# Fitting a nanobody to the helices of a CHAD domain

A helical surface that mixes small hydrophobic side chains with charged ones poses a chemical problem: a binder must cover the greasy patches without burying charges unpaired. Here the surface belongs to a CHAD domain-containing protein from Herbaspirillum, and the binder is a 126-residue nanobody. All structures and binding changes come from computational prediction, not laboratory measurement.

Target sequence, possibly one domain of the protein: MERRRALLDSLVALKGAHEQATVVLSGIMIDAVRASKGSGAVPQVKAMRAYRKAIKTLKIQCLQVEMVLAELDKPGLPE

Starting nanobody: QVQLVESGGGLVQAGDSLRLSCAASGRTFGNYAMGWFRQALGKEREFVAVIIWAYDRTYYTDSVKGRFTISRDNAKNTVYLQMNSLKPEDTAVYYCARIPEPYLEDDKIKVIDPYWGQGTQVTVSS

The predicted pose of the binder on its target:
Amino acid sequence: MERRRALLDSLVALKGAHEQATVVLSGIMIDAVRASKGSGAVPQVKAMRAYRKAIKTLKIQCLQVEMVLAELDKPGLPE
Amino acid sequence: QVQLVESGGGLVQAGDSLRLSCAASGRTFGNYAMGWFRQALGKEREFVAVIIWAYDRTYYTDSVKGRFTISRDNAKNTVYLQMNSLKPEDTAVYYCARIPEPYLEDDKIKVIDPYWGQGTQVTVSS
């Protein structure tokens, strides 16, 4: 039960990080498409910085899930 | 699940202001995109405003630009819609939404798989 809860919690965090990255990229793409049509400004530099930060968080959450899964593979360990 | 609770609607006169609030709660709560849609009687729900929390990028439908302002409070997990210079045509049920993926289609902002609140009525009399 506790090990299954830890896995679920880590996957929920990973999903949240993925959604944050997706939303930031969506804003960048909206601005880029409008700019390519001459109907808006190019994406802001701060949007790319936000995306880079979101990607860093996503990589950290991927590692967290990997570590939880590795612990679940170990026989006899509490977790 | 995400739970969204809107408040602040009511009956006002044309030219008045209202501030809508949307408190978000739940296990998957996070700093994504949050927005407002509205549905007038006999019409389809339409996009009003969205904020991308990570860098405060906002988008508005044309009819509300310059009159409405979307904002957020991270500490309270709350999104606001400040509605100034209200017109009778702004009369609608206003829905808060958590928006996992906004996108552009035919120069209009659309959404994929939004999570809706229950709505709050705004009525603007002339």

Numbering is sequential along each chain, not by an antibody scheme. Each trial mutates the nanobody and is compared with the working design, the best one so far.

## CDR1 and CDR3

Trial 1. What does A33G in CDR1 do?

Result: The mutation is predicted to be tolerated, with no clear gain, so it is not kept. Ala33 packs against target Val23, which glycine only grazes. The binder's Pro102 picks up packing on target Val23 and Ile30, perhaps offsetting the lost methyl group.

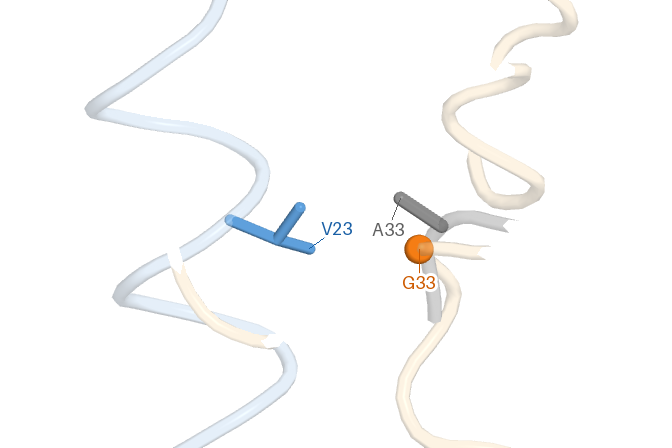
A33G beside target Val23, with the old side chain gray, the new one orange and target residues blue. In every panel, a dashed line is a polar contact in that particular model; the text counts only contacts that most of the models share.

Trial 2. How does Y32H/L104E, spanning CDR1 and CDR3, fare?

Result: It underperforms badly in silico, and no reliable binding pose emerges. Tyr32 originally lies against target Glu19 and Gln20, and Leu104 against target Ile30, Val33 and Arg34. A carboxylate probably suits that largely hydrophobic patch poorly, but either mutation could be responsible.

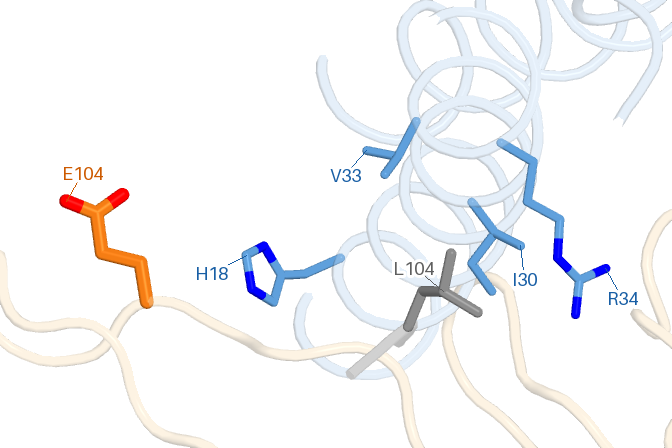
L104E overlaid on the earlier pose, near target Ile30, Val33 and Arg34.

Trial 3. What follows from lengthening an acidic CDR3 side chain with D107E?

Result: The change is predicted to be neutral, and Asp107 stays. Its salt bridge to target Lys37 gives way to a glancing contact between glutamate and target Arg34, suggesting that this bridge contributes little.

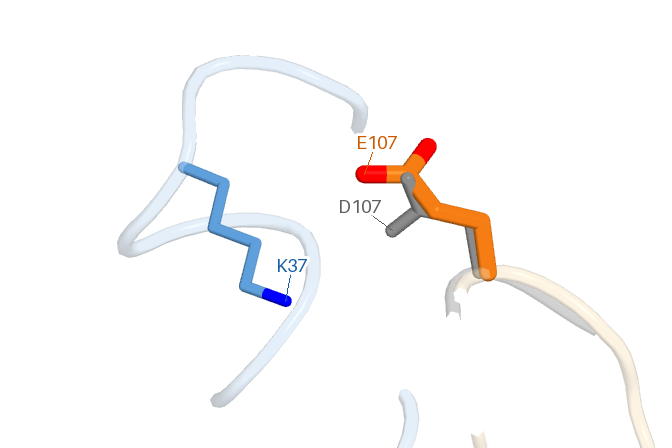
D107E with target Lys37.

Trial 4. What is the effect of Y32A/P102E?

Result: The pair is predicted to impair binding severely, and the model cannot place the binder confidently. Alanine removes the ring that covers target Glu19 and Gln20. Glutamate adds a charge where Pro102 packs against target Ser26 and hydrogen-bonds to it through the backbone. Either could be costly.

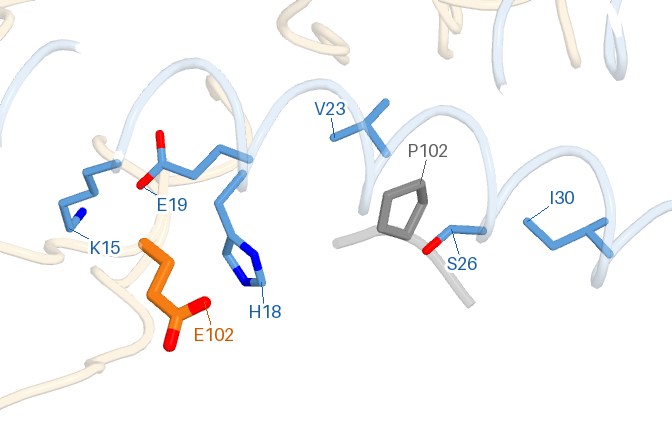
P102E overlaid on the earlier pose, with target Glu19, Val23, Ser26 and Ile30.

## CDR2 and its surroundings

Trial 5. How does the binder respond to Y55N?

Result: This single mutation is expected to hurt greatly, leaving no dependable pose. Tyr55 rests on target Lys46, Ala47 and Ala50. Alanines leave a helix surface open to a broad ring, and small, polar asparagine probably cannot cover it.

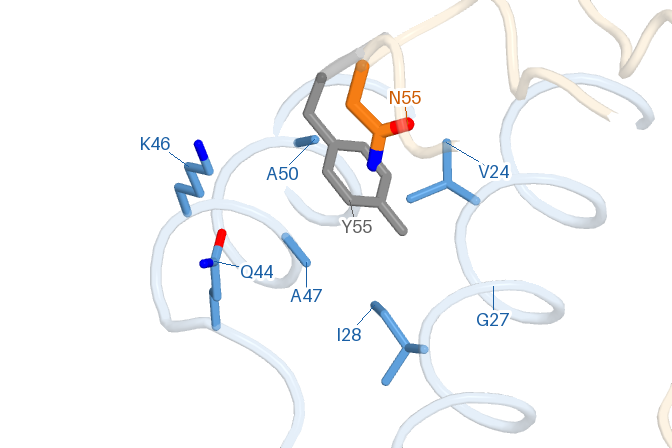
Y55N near target Val24, Lys46, Ala47 and Ala50.

Trial 6. What happens with Y59K?

Result: It is predicted to be highly damaging, and the binder's placement becomes uncertain. Tyr59 packs on target Ile30 and Asp31 and hydrogen-bonds to target Asp31 and the Gly27 backbone. Lysine could in principle pair with the aspartate, but apparently cannot replace a rigid ring with a well-placed hydroxyl.

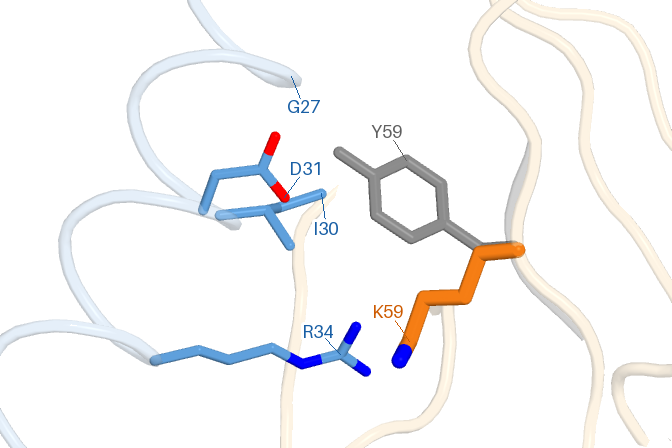
Y59K overlaid on the earlier pose, with target Gly27, Ile30, Asp31 and Arg34.

Trial 7. How does A54Y/I99L, in CDR2 and CDR3, compare?

Result: It underperforms by a wide margin in silico, with no trustworthy pose. The binder's Ala54 only skims target Gln20, Val24 and Ala50, and Ile99 skims target Val23. Light contact need not mean spare room: tyrosine may crowd the site, or leucine may reshape CDR3.

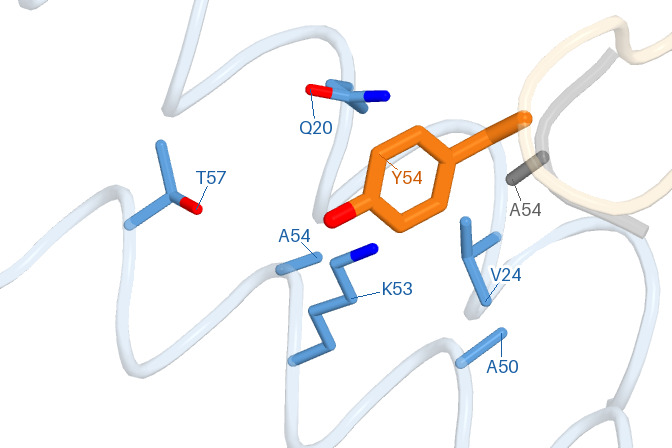
A54Y near target Gln20, Val24 and Ala50.

## The loops along target residues 19 to 30

Trial 8. What does E101I in CDR3 do?

Result: It is predicted to improve binding and enters the working design. Both side chains pack on target Thr22, so the benefit may come from removing a negative charge near target Glu19. The binder also gains a Gly30 backbone hydrogen bond to target Gln20 and packing by Asn31 on target Gly16, although its Arg98 loses a salt bridge to target Glu19.

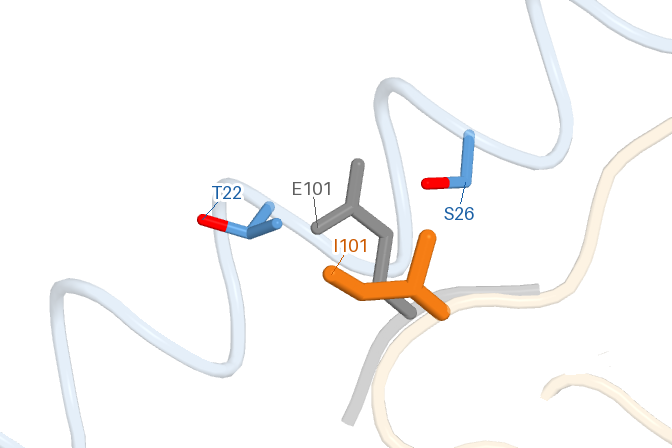
E101I beside target Thr22 and Ser26.

Trial 9. What comes of G30A/Y103F?

Result: Both mutations together are predicted to be tolerated, without advantage, and are left behind. Ala30 keeps the backbone hydrogen bond to target Gln20, which needs no particular side chain. Phe103, like Tyr103, only brushes target Ile30.

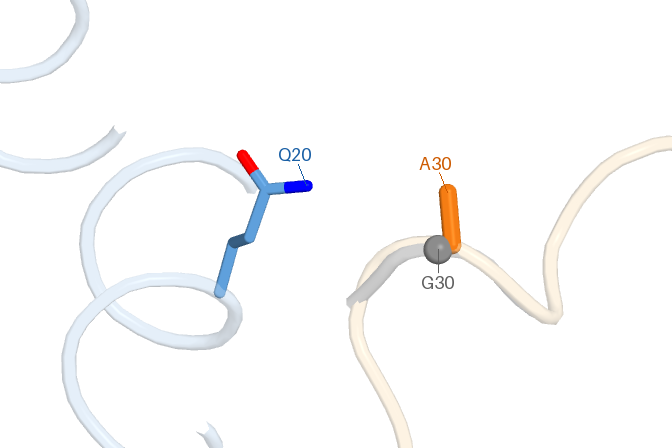
G30A beside target Gln20.

Trial 10. How does W53L/P102M fare?

Result: It outperforms the working design in silico, and both mutations carry forward. Neither Trp53 nor Leu53 holds a steady target contact. Pro102 packs on target Val23, Ser26 and Ile30; Met102 keeps the latter pair and adds a backbone hydrogen bond to Ser26. The binder's Arg98 regains its bridge to target Glu19, while some CDR1 contacts disappear. Flexible methionine may fit the helix well, but an indirect effect of Leu53 remains possible.

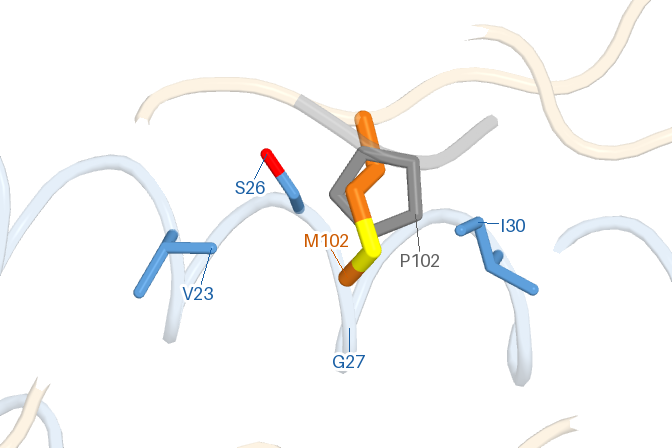
P102M with target Val23, Ser26, Gly27 and Ile30.

## Packing across the helical face

Trial 11. What is the effect of Y55F/M102L?

Result: The pair is expected to hurt binding and is dropped. Phe55 still covers target Val24, Ala47 and Ala50, but loses the packing and backbone hydrogen bond that Tyr55 makes with target Lys46. Leu102 retains methionine's contacts and adds target Val23. The lost contacts point toward position 55, though neither mutation is isolated.

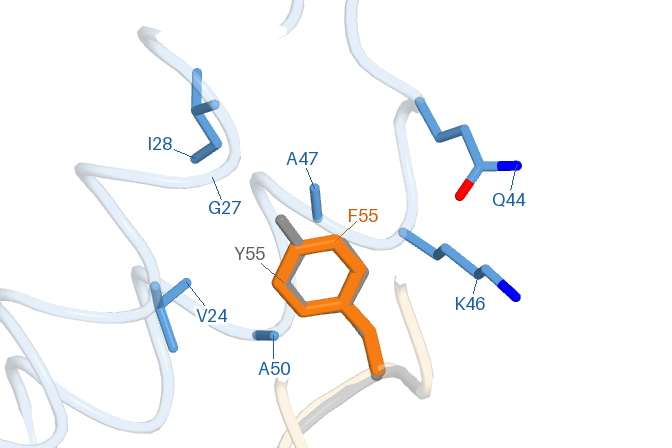
Y55F with target Val24, Lys46, Ala47 and Ala50.

Trial 12. What happens with Y32S/Y55R?

Result: Predicted binding is greatly impaired, and no convincing pose remains. Serine is too short to span target Gly16, Glu19 and Gln20 as Tyr32 does. Arginine replaces the Tyr55 ring with a positive charge near target Lys46. Both are plausible liabilities.

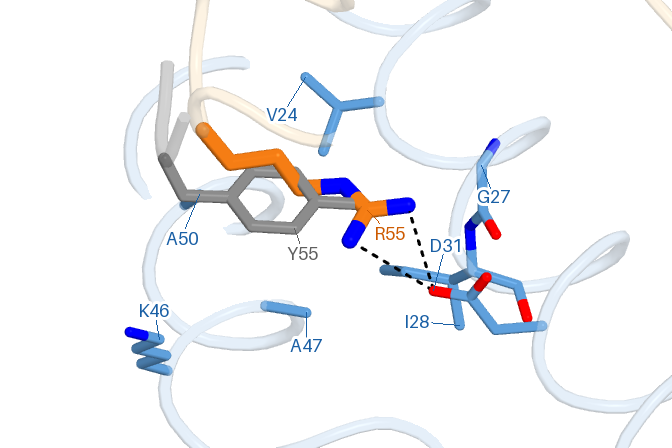
Y55R near target Val24, Lys46, Ala47 and Ala50.

Trial 13. How does Y32H/R98K compare?

Result: This combination underperforms in silico. His32 only grazes target Glu19 and Val23, giving up the tyrosine's packing on target Gly16, Glu19 and Gln20. Lys98 preserves arginine's salt bridge to target Glu19. The smaller, more polar ring is the likelier cause, although lysine may contribute.

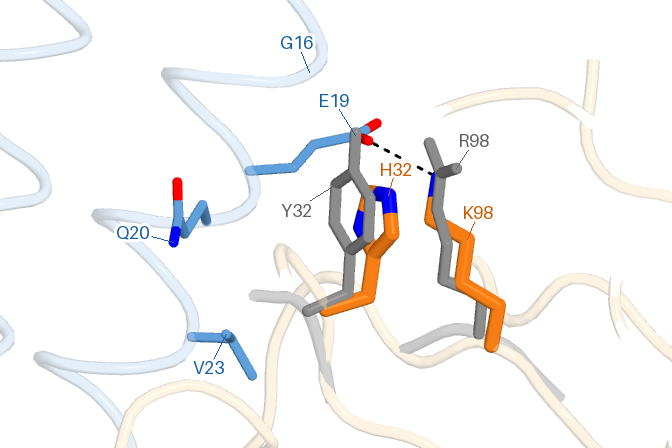
Y32H and R98K with target Gly16, Glu19, Gln20 and Val23.

Trial 14. What does A33G/I101T do?

Result: It is predicted to be advantageous and becomes the working design. Gly33 loosens contact with target Val23, which the binder's Ile52 now packs against. Thr101, like isoleucine, lightly touches target Thr22 and Ser26, and Tyr55 loses its backbone hydrogen bond to target Lys46. These contacts do not readily explain the gain. A33G alone was neutral, which hints at threonine, but that was in a different background.

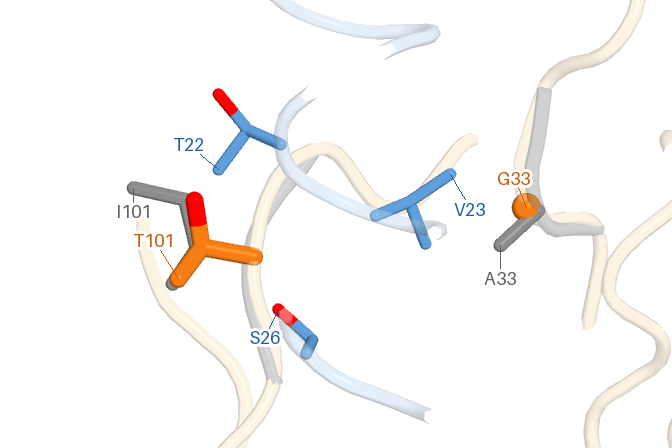
I101T and A33G with target Thr22, Val23 and Ser26.

## Around target Val23, Glu19 and Asp31

Trial 15. What follows from R57Y/P100N?

Result: The pair is predicted to be very damaging. The pose shifts, and Arg57's salt bridge to target Asp31 is replaced by Tyr57 packing on target Val24 and Ala50. Asn100 still packs on target Glu19 but lacks Pro100's backbone hydrogen bond with target Val23. The binder's Tyr32 also loses target Gly16 and Gln20. Losing either the charge pair or proline's rigidity could unsettle the fit.

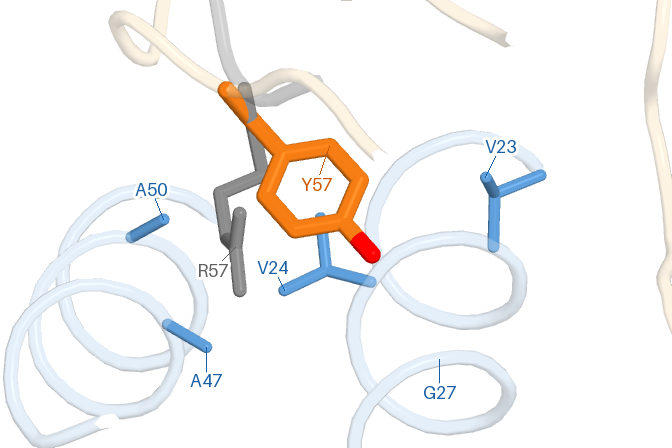
R57Y near target Val24 and Ala50, with the old binder overlaid on the new pose.

Trial 16. How does the isomer swap I52L in CDR2 fare?

Result: It is predicted to impair binding, so Ile52 stays. Isoleucine packs on target Val23 and Val24, whereas leucine reaches only Val23. The binder's Tyr55 loses target Val24 too. With size unchanged, the position of the branch appears to matter.

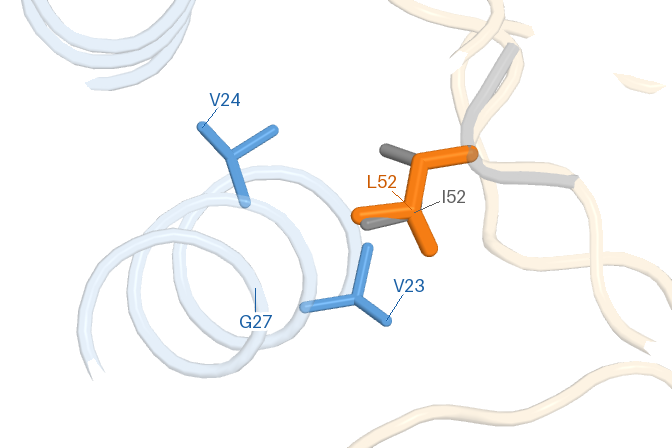
I52L beside target Val23, Val24 and Gly27.

Trial 17. What does Y32F do?

Result: It performs about equally in silico and is not adopted. Phenylalanine reproduces tyrosine's packing on target Gly16, Glu19 and Gln20, suggesting that the ring does the work and the hydroxyl is dispensable.

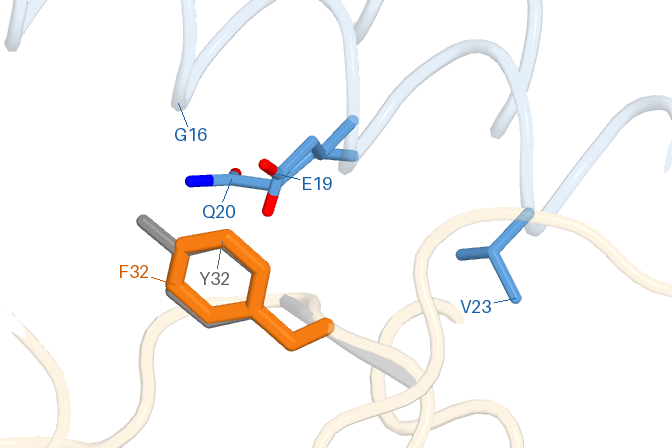
Y32F with target Gly16, Glu19, Gln20 and Val23.

Trial 18. What is the effect of Y59D/Y115P, in CDR2 and CDR3?

Result: The combination is expected to hurt. Asp59 forms a salt bridge with target Arg34 but surrenders the tyrosine's contacts with target Gly27, Ile30 and Asp31, while the binder's Asp107 switches from target Arg34 to Lys37. Pro115 has no steady contact, whereas Tyr115 packs on target Glu19 and hydrogen-bonds to it and Lys15. The new charge pair apparently cannot repay these combined losses.

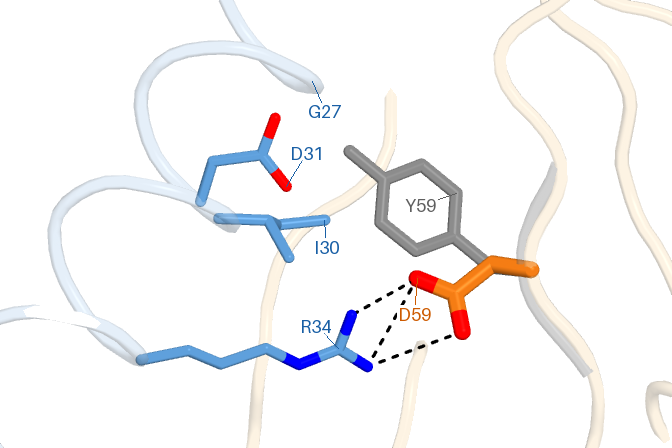
Y59D with target Gly27, Ile30, Asp31 and Arg34.

## The whole interface

The best design comes from trial 14 and carries A33G/W53L/E101T/P102M. It far outperforms the starting nanobody in silico, and its interface is predicted with confidence.

Final nanobody: QVQLVESGGGLVQAGDSLRLSCAASGRTFGNYGMGWFRQALGKEREFVAVIILAYDRTYYTDSVKGRFTISRDNAKNTVYLQMNSLKPEDTAVYYCARIPTMYLEDDKIKVIDPYWGQGTQVTVSS

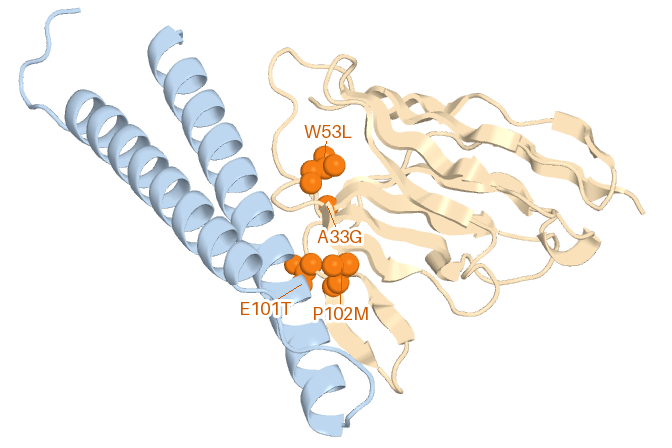
The final complex, with the target pale blue, the binder pale orange and side chains that differ from the start as orange spheres.

The predictions favor aromatic coverage of this target's helices. Binder Tyr55 covers target Val24, Lys46, Ala47 and Ala50, while Tyr59 combines packing and hydrogen bonding around target Gly27, Ile30 and Asp31. Position 32 accepts tyrosine or phenylalanine over target Gly16, Glu19 and Gln20.

Between the rings, the modelled interface favors isoleucine at binder position 52 against target Val23 and Val24, and an uncharged residue at 101. It also retains hydrophobic Met102 and Leu104 around target Ile30, Pro100 and Tyr115 against target Glu19, and salt bridges from Arg57 to target Asp31 and Arg98 to target Glu19, though these are mutated only in pairs. Binder positions 30, 103 and 107 tolerate the conservative changes tried.

The predictions argue against small or charged replacements for the interface tyrosines and against leucine at 52. Less certainly, they disfavor acidic side chains at 102 and 104 and added bulk at 54.